# Side-chain changes in a minibinder for an SCP2 domain-containing protein

The target was an SCP2 domain-containing protein from Actinomycetes, modelled with this sequence: MFTVVFMSSEHVSRMNNLLGSSPDVREACAALDRDYTIAYELHDGPDGGTVHWVLAFDRGTGARFSLEPVRTADLTYVGDWAAAIRTARAARAGEVTGADAFELRGDPSVPDRIADAYRTAQRVATIESELPSC

The starting design was a 72-residue minibinder: MSEYARRLYERYLERYRRLVERYRRKGYPREEVRVILWGGYSRIPFEPPQMSDDDYDIVEEAYRQVRREFGL

Folding the sequences together gives this model.
Amino acid sequence: MFTVVFMSSEHVSRMNNLLGSSPDVREACAALDRDYTIAYELHDGPDGGTVHWVLAFDRGTGARFSLEPVRTADLTYVGDWAAAIRTARAARAGEVTGADAFELRGDPSVPDRIADAYRTAQRVATIESELPSC
Amino acid sequence: MSEYARRLYERYLERYRRLVERYRRKGYPREEVRVILWGGYSRIPFEPPQMSDDDYDIVEEAYRQVRREFGL
């Protein structure tokens, strides 16, 4: 069995299956004061285009990833795709780096508001993946 | 707390402190330092270190402690 590529369509599909089948994720999202969306807007991707990673927290249906852009997110990380992948690679090596790889757009209080739901989703849906070449 | 858990906690506490101190020395406003720290802790979507659920709880406590320590 081959490891999926990080944030490929297959990776997102597998994470969404785990998220969608988790009562814990649904419960944590139901406890939110409203729906939230966080997004990554990553320029200069593999084909030169902008790459979008979207994570939505819906009070009624739980958490879900998307690779499609959204018009508005509550918090958006803007940066270069290669820089995002290098940040992920450094994190796998045990480094705490890459915070300045992004321009942050939106509401900086979002992390506190979604903390329990984000952590619950992360515990449920983190699976092994292979970082793409950059 | 086991010796393993204490070492893990102290390791991540030191890592998060260094991150915060770096950006404070660069003159970043408190709000930006808070988001930088969260980016380091939360990582790019679901790219945390491979660790058990208990390990995640320990690392989260180190993150929360640094938040408290620096008023973030």

The site included a hydrophobic pocket, lined by target Met15, Tyr40, Leu55, Phe65 and Tyr118, which received Pro45 and Phe46 from a binder loop. Binder helix 1 lay along the target loop from Gly94 to Asp100, helix 2 ran past target Tyr77, Leu104 and Pro108, and the acidic helix 3 faced target Arg119 and Arg123.

All structures and binding effects described here, however plausible, were computed and not measured. Each trial was compared with the parent sequence, meaning the best design up to that point.

## 1. Glu32Ile

Glu32Ile was predicted to make the design a tighter binder than the parent sequence. The helix 2 glutamate had no steady partner, whereas isoleucine grazed target Leu104. A nonpolar side chain may have suited this hydrophobic edge better than a charge, although contacts also shifted elsewhere. The change was kept.

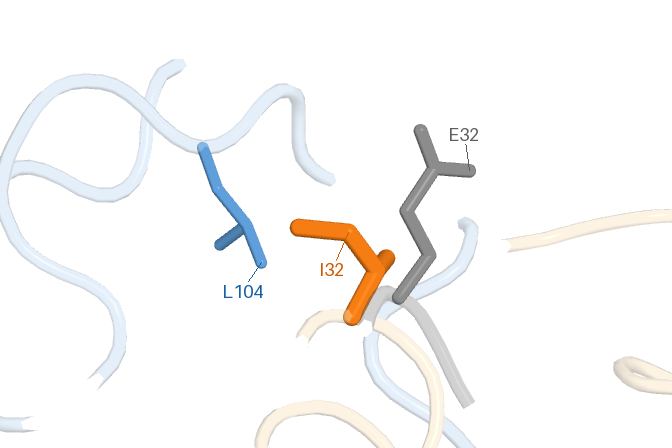
Glu32Ile beside target Leu104, with the old side chain in gray, the new one in orange and target residues in blue. Only one of the repeated predictions is pictured each time, with dashes for its possible hydrogen bonds; the text goes by what most predictions agree on, which may be fewer bonds.

## 2. Phe46Trp

Phe46Trp against the parent sequence left the predicted advantage with the parent. Tryptophan retained target Phe65 and hydrogen-bonded to target Tyr118, but gave up phenylalanine's contacts with target Met15, Leu55 and Ala121. The larger ring probably fitted the pocket less well.

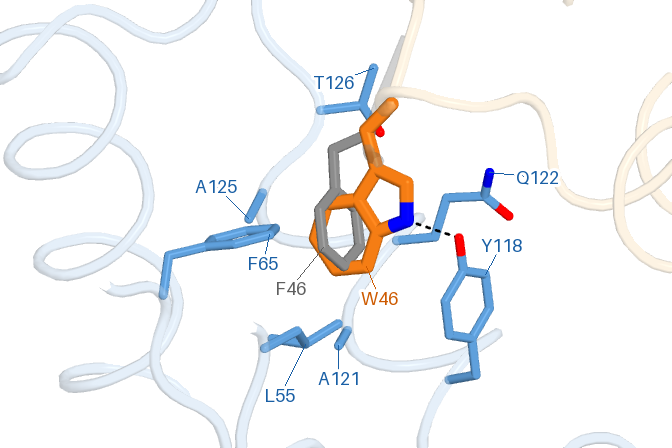
Phe46Trp among target Leu55, Phe65, Tyr118 and Gln122.

## 3. Arg22Val and Arg43Thr

Carrying Arg22Val and Arg43Thr, the design was expected to bind about as well as the parent sequence. In helix 1, Val22 met target Ala101 where arginine had brushed Asp100. In the binder loop, Thr43 lost hydrogen bonds to target Ala91 and Tyr118, but bonded through its backbone to target Tyr40 and Asp100 and touched Tyr77 and Phe102. The pose shifted, apparently trading one set of contacts for a comparable one, and neither change was kept.

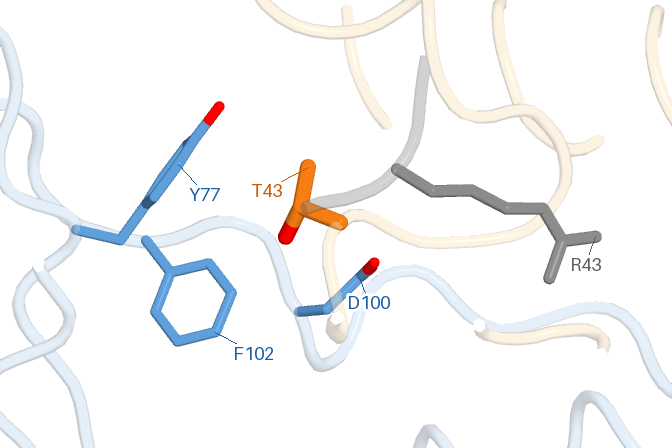
Arg43Thr with target Tyr77, Asp100 and Phe102, the old binder superimposed on the new pose.

## 4. Pro45Val

With Pro45Val, the modelled complex appeared about as stable as that of the parent sequence. Valine preserved this loop position's contacts with target Tyr40, Trp53 and Phe65 and added Met7, suggesting that another compact nonpolar residue could serve. Proline stayed.

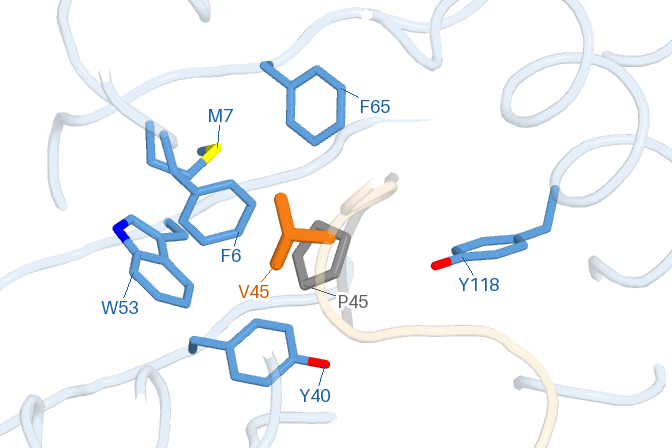
Pro45Val among target Met7, Tyr40, Trp53 and Phe65.

## 5. Ser42Trp

In predicted binding, Ser42Trp was a step backward from the parent sequence. At the end of helix 2, serine had rested against target Tyr118 and formed a backbone hydrogen bond to target Gln122. Tryptophan touched both, as well as target Arg119, but the bond disappeared, perhaps because its bulk displaced the backbone.

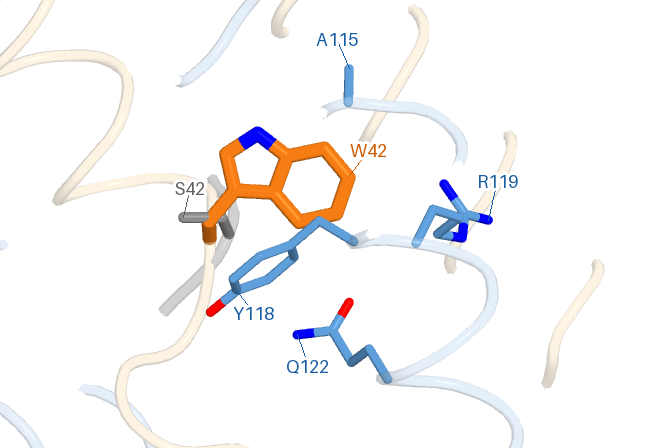
Ser42Trp near target Tyr118, Arg119 and Gln122.

## 6. Arg11Tyr and Ser42Ala

Together, Arg11Tyr and Ser42Ala gave tighter computed binding than the parent sequence. In helix 1, Arg11 had lacked a steady contact, while Tyr11 hydrogen-bonded to the backbone of target Gly94, taking over from binder Arg15. Ala42 preserved serine's contacts with target Tyr118 and Gln122. Both changes were carried forward, though this trial alone could not divide the credit.

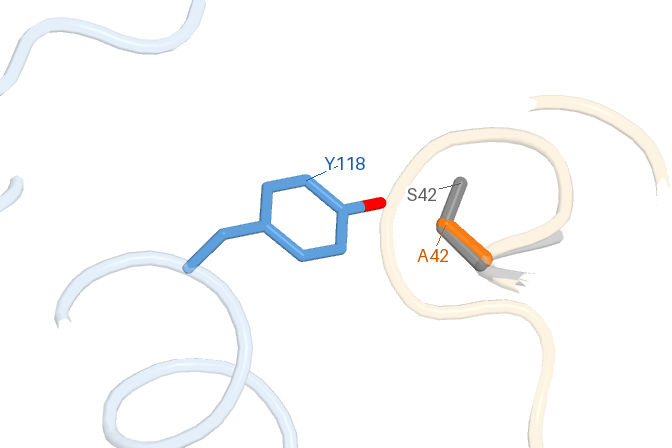
Ser42Ala beside target Tyr118.

## 7. Tyr11Arg

Between Tyr11Arg and the parent sequence, predicted binding favored the parent. Arginine again found no steady partner, and the bond to target Gly94 returned to binder Arg15. Because Ala42 remained, this reversion isolated a contribution from Tyr11.

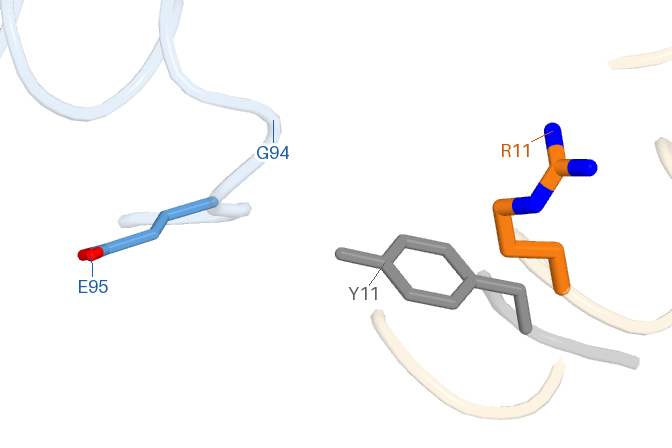
Tyr11Arg near target Gly94 and Glu95.

## 8. Arg15Leu and Phe46His

Carrying Arg15Leu and Phe46His, the design was predicted to be a far weaker binder than the parent sequence. Binder Arg15 had lain against target Val96, and binder Phe46 had filled the pocket. The variant could not be placed reliably, so its contacts were unknown. A polar histidine in a hydrophobic pocket was a plausible cause, but the two changes were not separated.

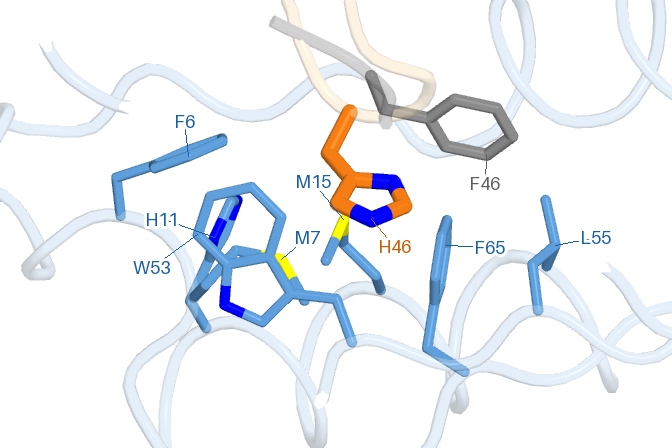
Phe46His with target Met15, Trp53, Leu55 and Phe65.

## 9. Ile32Val and Asp53Ser

With Ile32Val and Asp53Ser, the computed complex appeared less stable than that of the parent sequence. Binder Ile32 had lightly touched target Leu104 and Pro108, and binder Asp53, in helix 3, had just reached target Arg123. Neither replacement held a contact. Shorter nonpolar reach, lost charge attraction or both could have been responsible.

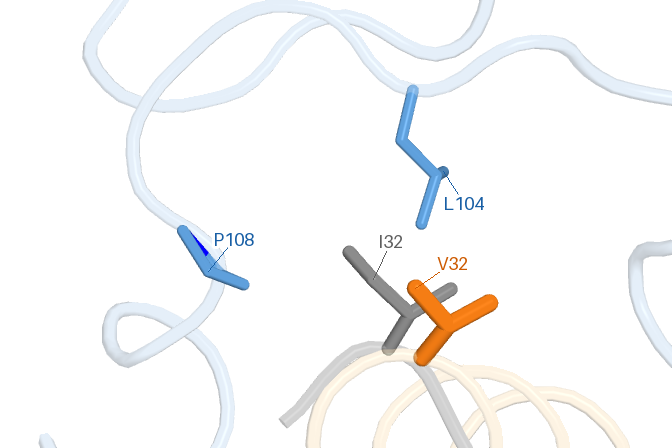
Ile32Val near target Leu104 and Pro108.

## 10. Tyr11Met

For modelled binding, Tyr11Met was a setback relative to the parent sequence. Methionine, long but lacking tyrosine's hydroxyl, lost the bond to target Gly94 and settled on no other partner. Hydrophobic bulk alone seemed insufficient here.

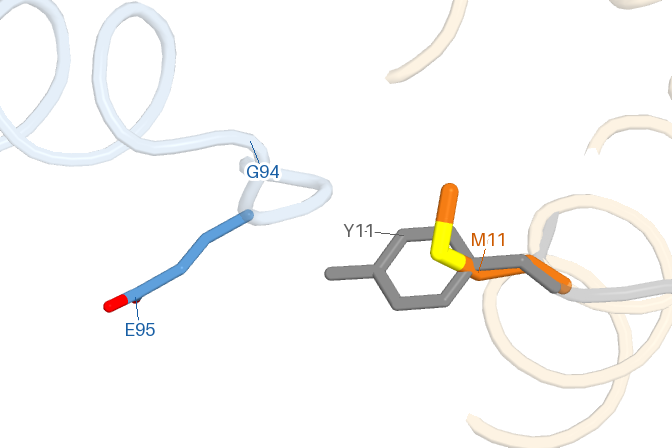
Tyr11Met near target Gly94 and Glu95.

## 11. Asp53Lys and Glu60Gln

Asp53Lys and Glu60Gln were predicted to make the design a far looser binder than the parent sequence. Gln60 still touched target Arg119 but could not keep glutamate's salt bridge, and Lys53 lost the light contact with target Arg123. Removing two acids and adding a base probably spoiled the attraction of helix 3 to these arginines, though neither change was tested alone.

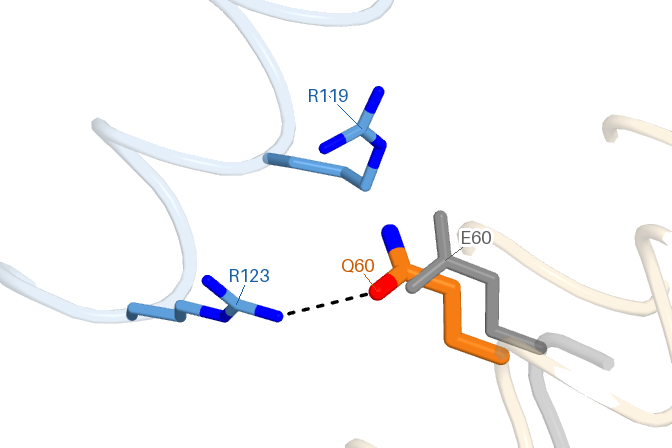
Glu60Gln with target Arg119 and Arg123.

## 12. Tyr11Asn

Tyr11Asn conceded the computed binding advantage to the parent sequence. Although able to donate hydrogen bonds, asparagine made no lasting target contact. It was probably too short to reach target Gly94 as tyrosine had.

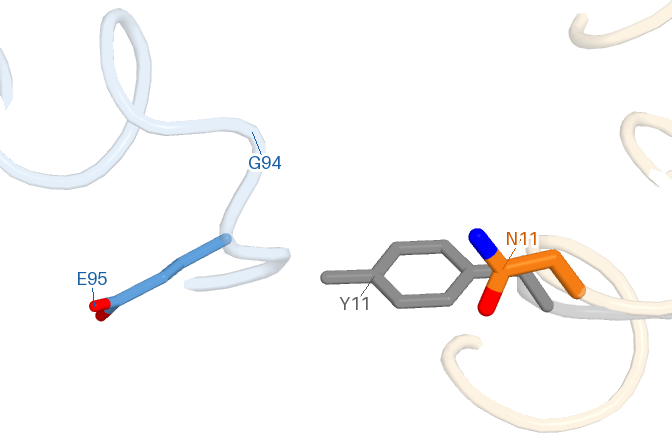
Tyr11Asn near target Gly94 and Glu95.

## 13. Phe46Glu

Carrying Phe46Glu, the design was expected to bind far more weakly than the parent sequence. Phenylalanine had nestled among target Met15, Leu55, Phe65 and Tyr118, whereas the variant yielded no trustworthy binding geometry. Burying a carboxylate among such residues would carry a large desolvation cost, which may explain the result.

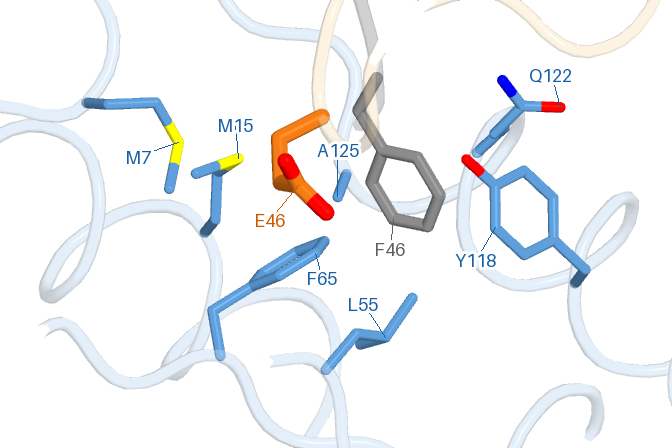
Phe46Glu with target Met15, Leu55, Phe65 and Tyr118.

## 14. Tyr11Thr

With Tyr11Thr, the modelled complex appeared less stable than that of the parent sequence. Threonine made no steady contact, and binder Arg15 again took up the bond to target Gly94. A hydroxyl was apparently of little use without the reach of tyrosine's ring.

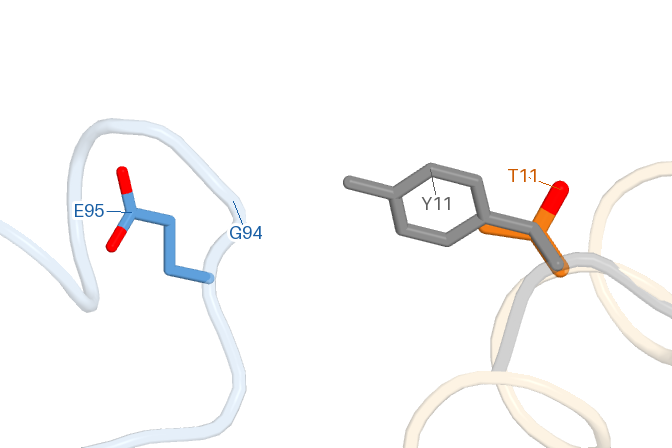
Tyr11Thr near target Gly94 and Glu95.

## 15. Ala42Gln

In predicted binding, Ala42Gln was a step down from the parent sequence. Glutamine stayed against target Tyr118 but bonded to target Gln122 through its side chain instead of its backbone, and neighboring binder Arg43 lost its backbone bond to Tyr118. As with tryptophan, a larger residue may have hindered close backbone approach.

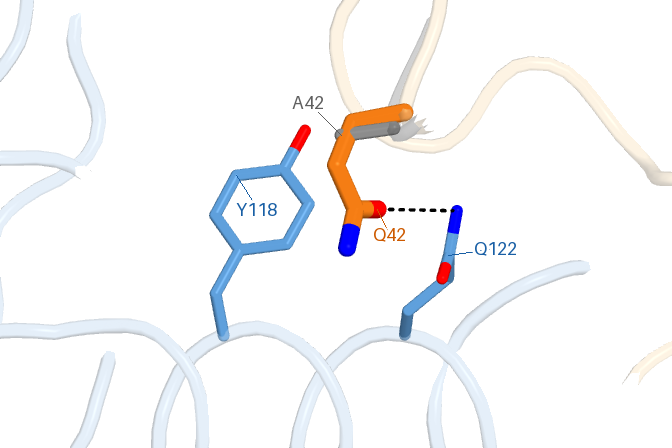
Ala42Gln beside target Tyr118 and Gln122.

## 16. Tyr41Trp

Tyr41Trp made computed binding neither noticeably tighter nor looser than that of the parent sequence. Either ring at this helix 2 position only skimmed target Arg119, so the added surface probably had little to engage. Tyrosine stayed.

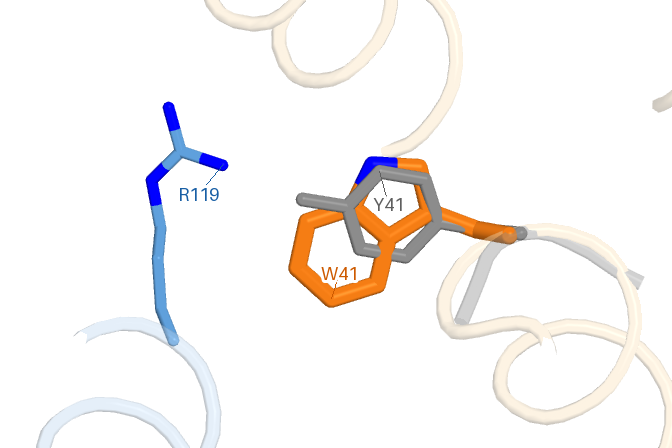
Tyr41Trp beside target Arg119.

## 17. Gly39Thr

Gly39Thr against the parent sequence gave a large predicted advantage to the variant. Glycine had offered no steady contact from this point on helix 2. Threonine hydrogen-bonded to target Tyr77 and fitted against that residue and target Gly98 and Ala99. It probably filled a gap while satisfying a polar group, outweighing a lost bond from binder Tyr23 to the backbone of target Asp100. The change was kept.

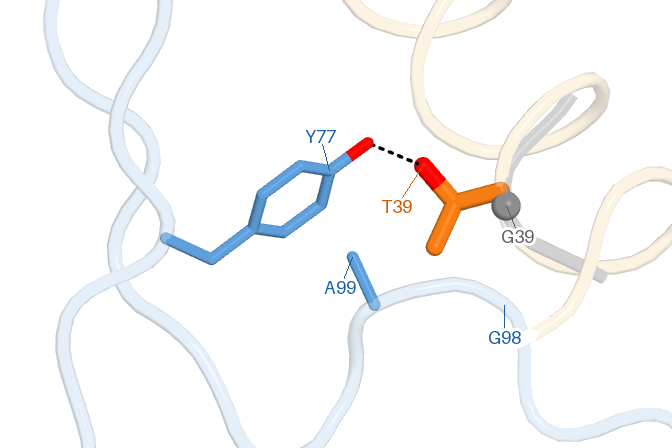
Gly39Thr among target Tyr77, Gly98 and Ala99.

## 18. Ile36Val

Carrying Ile36Val, the design was predicted to bind much like the parent sequence. Isoleucine had glancing contacts from helix 2 to target Gly98, Ala99 and Leu104, while valine settled against Gly98 and binder Tyr23 regained its bond to the target Asp100 backbone. The extra carbon seemed to matter little, and isoleucine stayed.

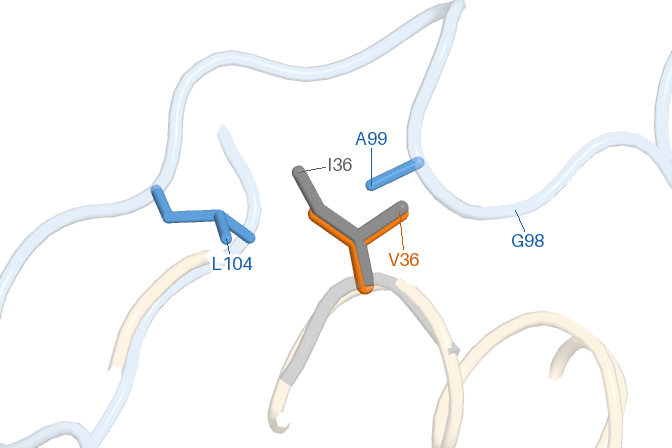
Ile36Val near target Gly98, Ala99 and Leu104.

## The resulting design and the target's preferences

The best design combined Arg11Tyr, Glu32Ile, Gly39Thr and Ser42Ala, and was predicted to bind far better than the start, with a confidently modelled interface: MSEYARRLYEYYLERYRRLVERYRRKGYPREIVRVILWTGYARIPFEPPQMSDDDYDIVEEAYRQVRREFGL

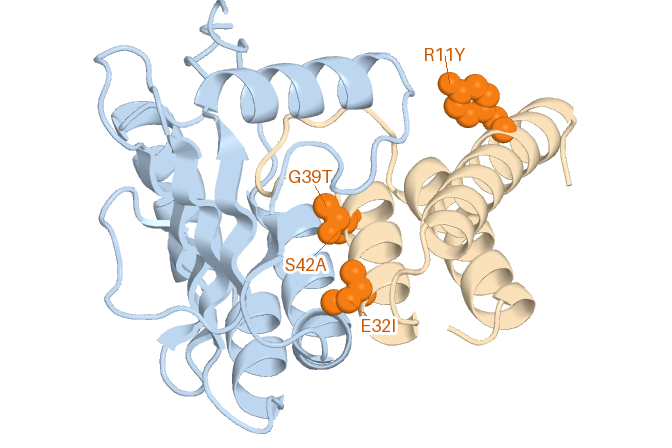
The final complex, with the target in pale blue, the binder in pale orange and side chains that differ from the start as orange spheres.

The predictions favored a binder with a nonpolar loop in the target pocket, carrying phenylalanine at position 46 and proline or valine at 45. On helix 2, they favored threonine at 39 to engage target Tyr77, a small residue at 42 beside target Tyr118 and Gln122, and isoleucine at 32 near target Leu104. Helix 1 did best with tyrosine at 11, the only residue tried there that reached target Gly94, and helix 3 with acidic residues facing target Arg119 and Arg123. Binder positions 36 and 41 tolerated conservative changes. The predictions argued against a charge or an oversized ring at 46, bulk at 42, glycine at 39 and a less acidic helix 3.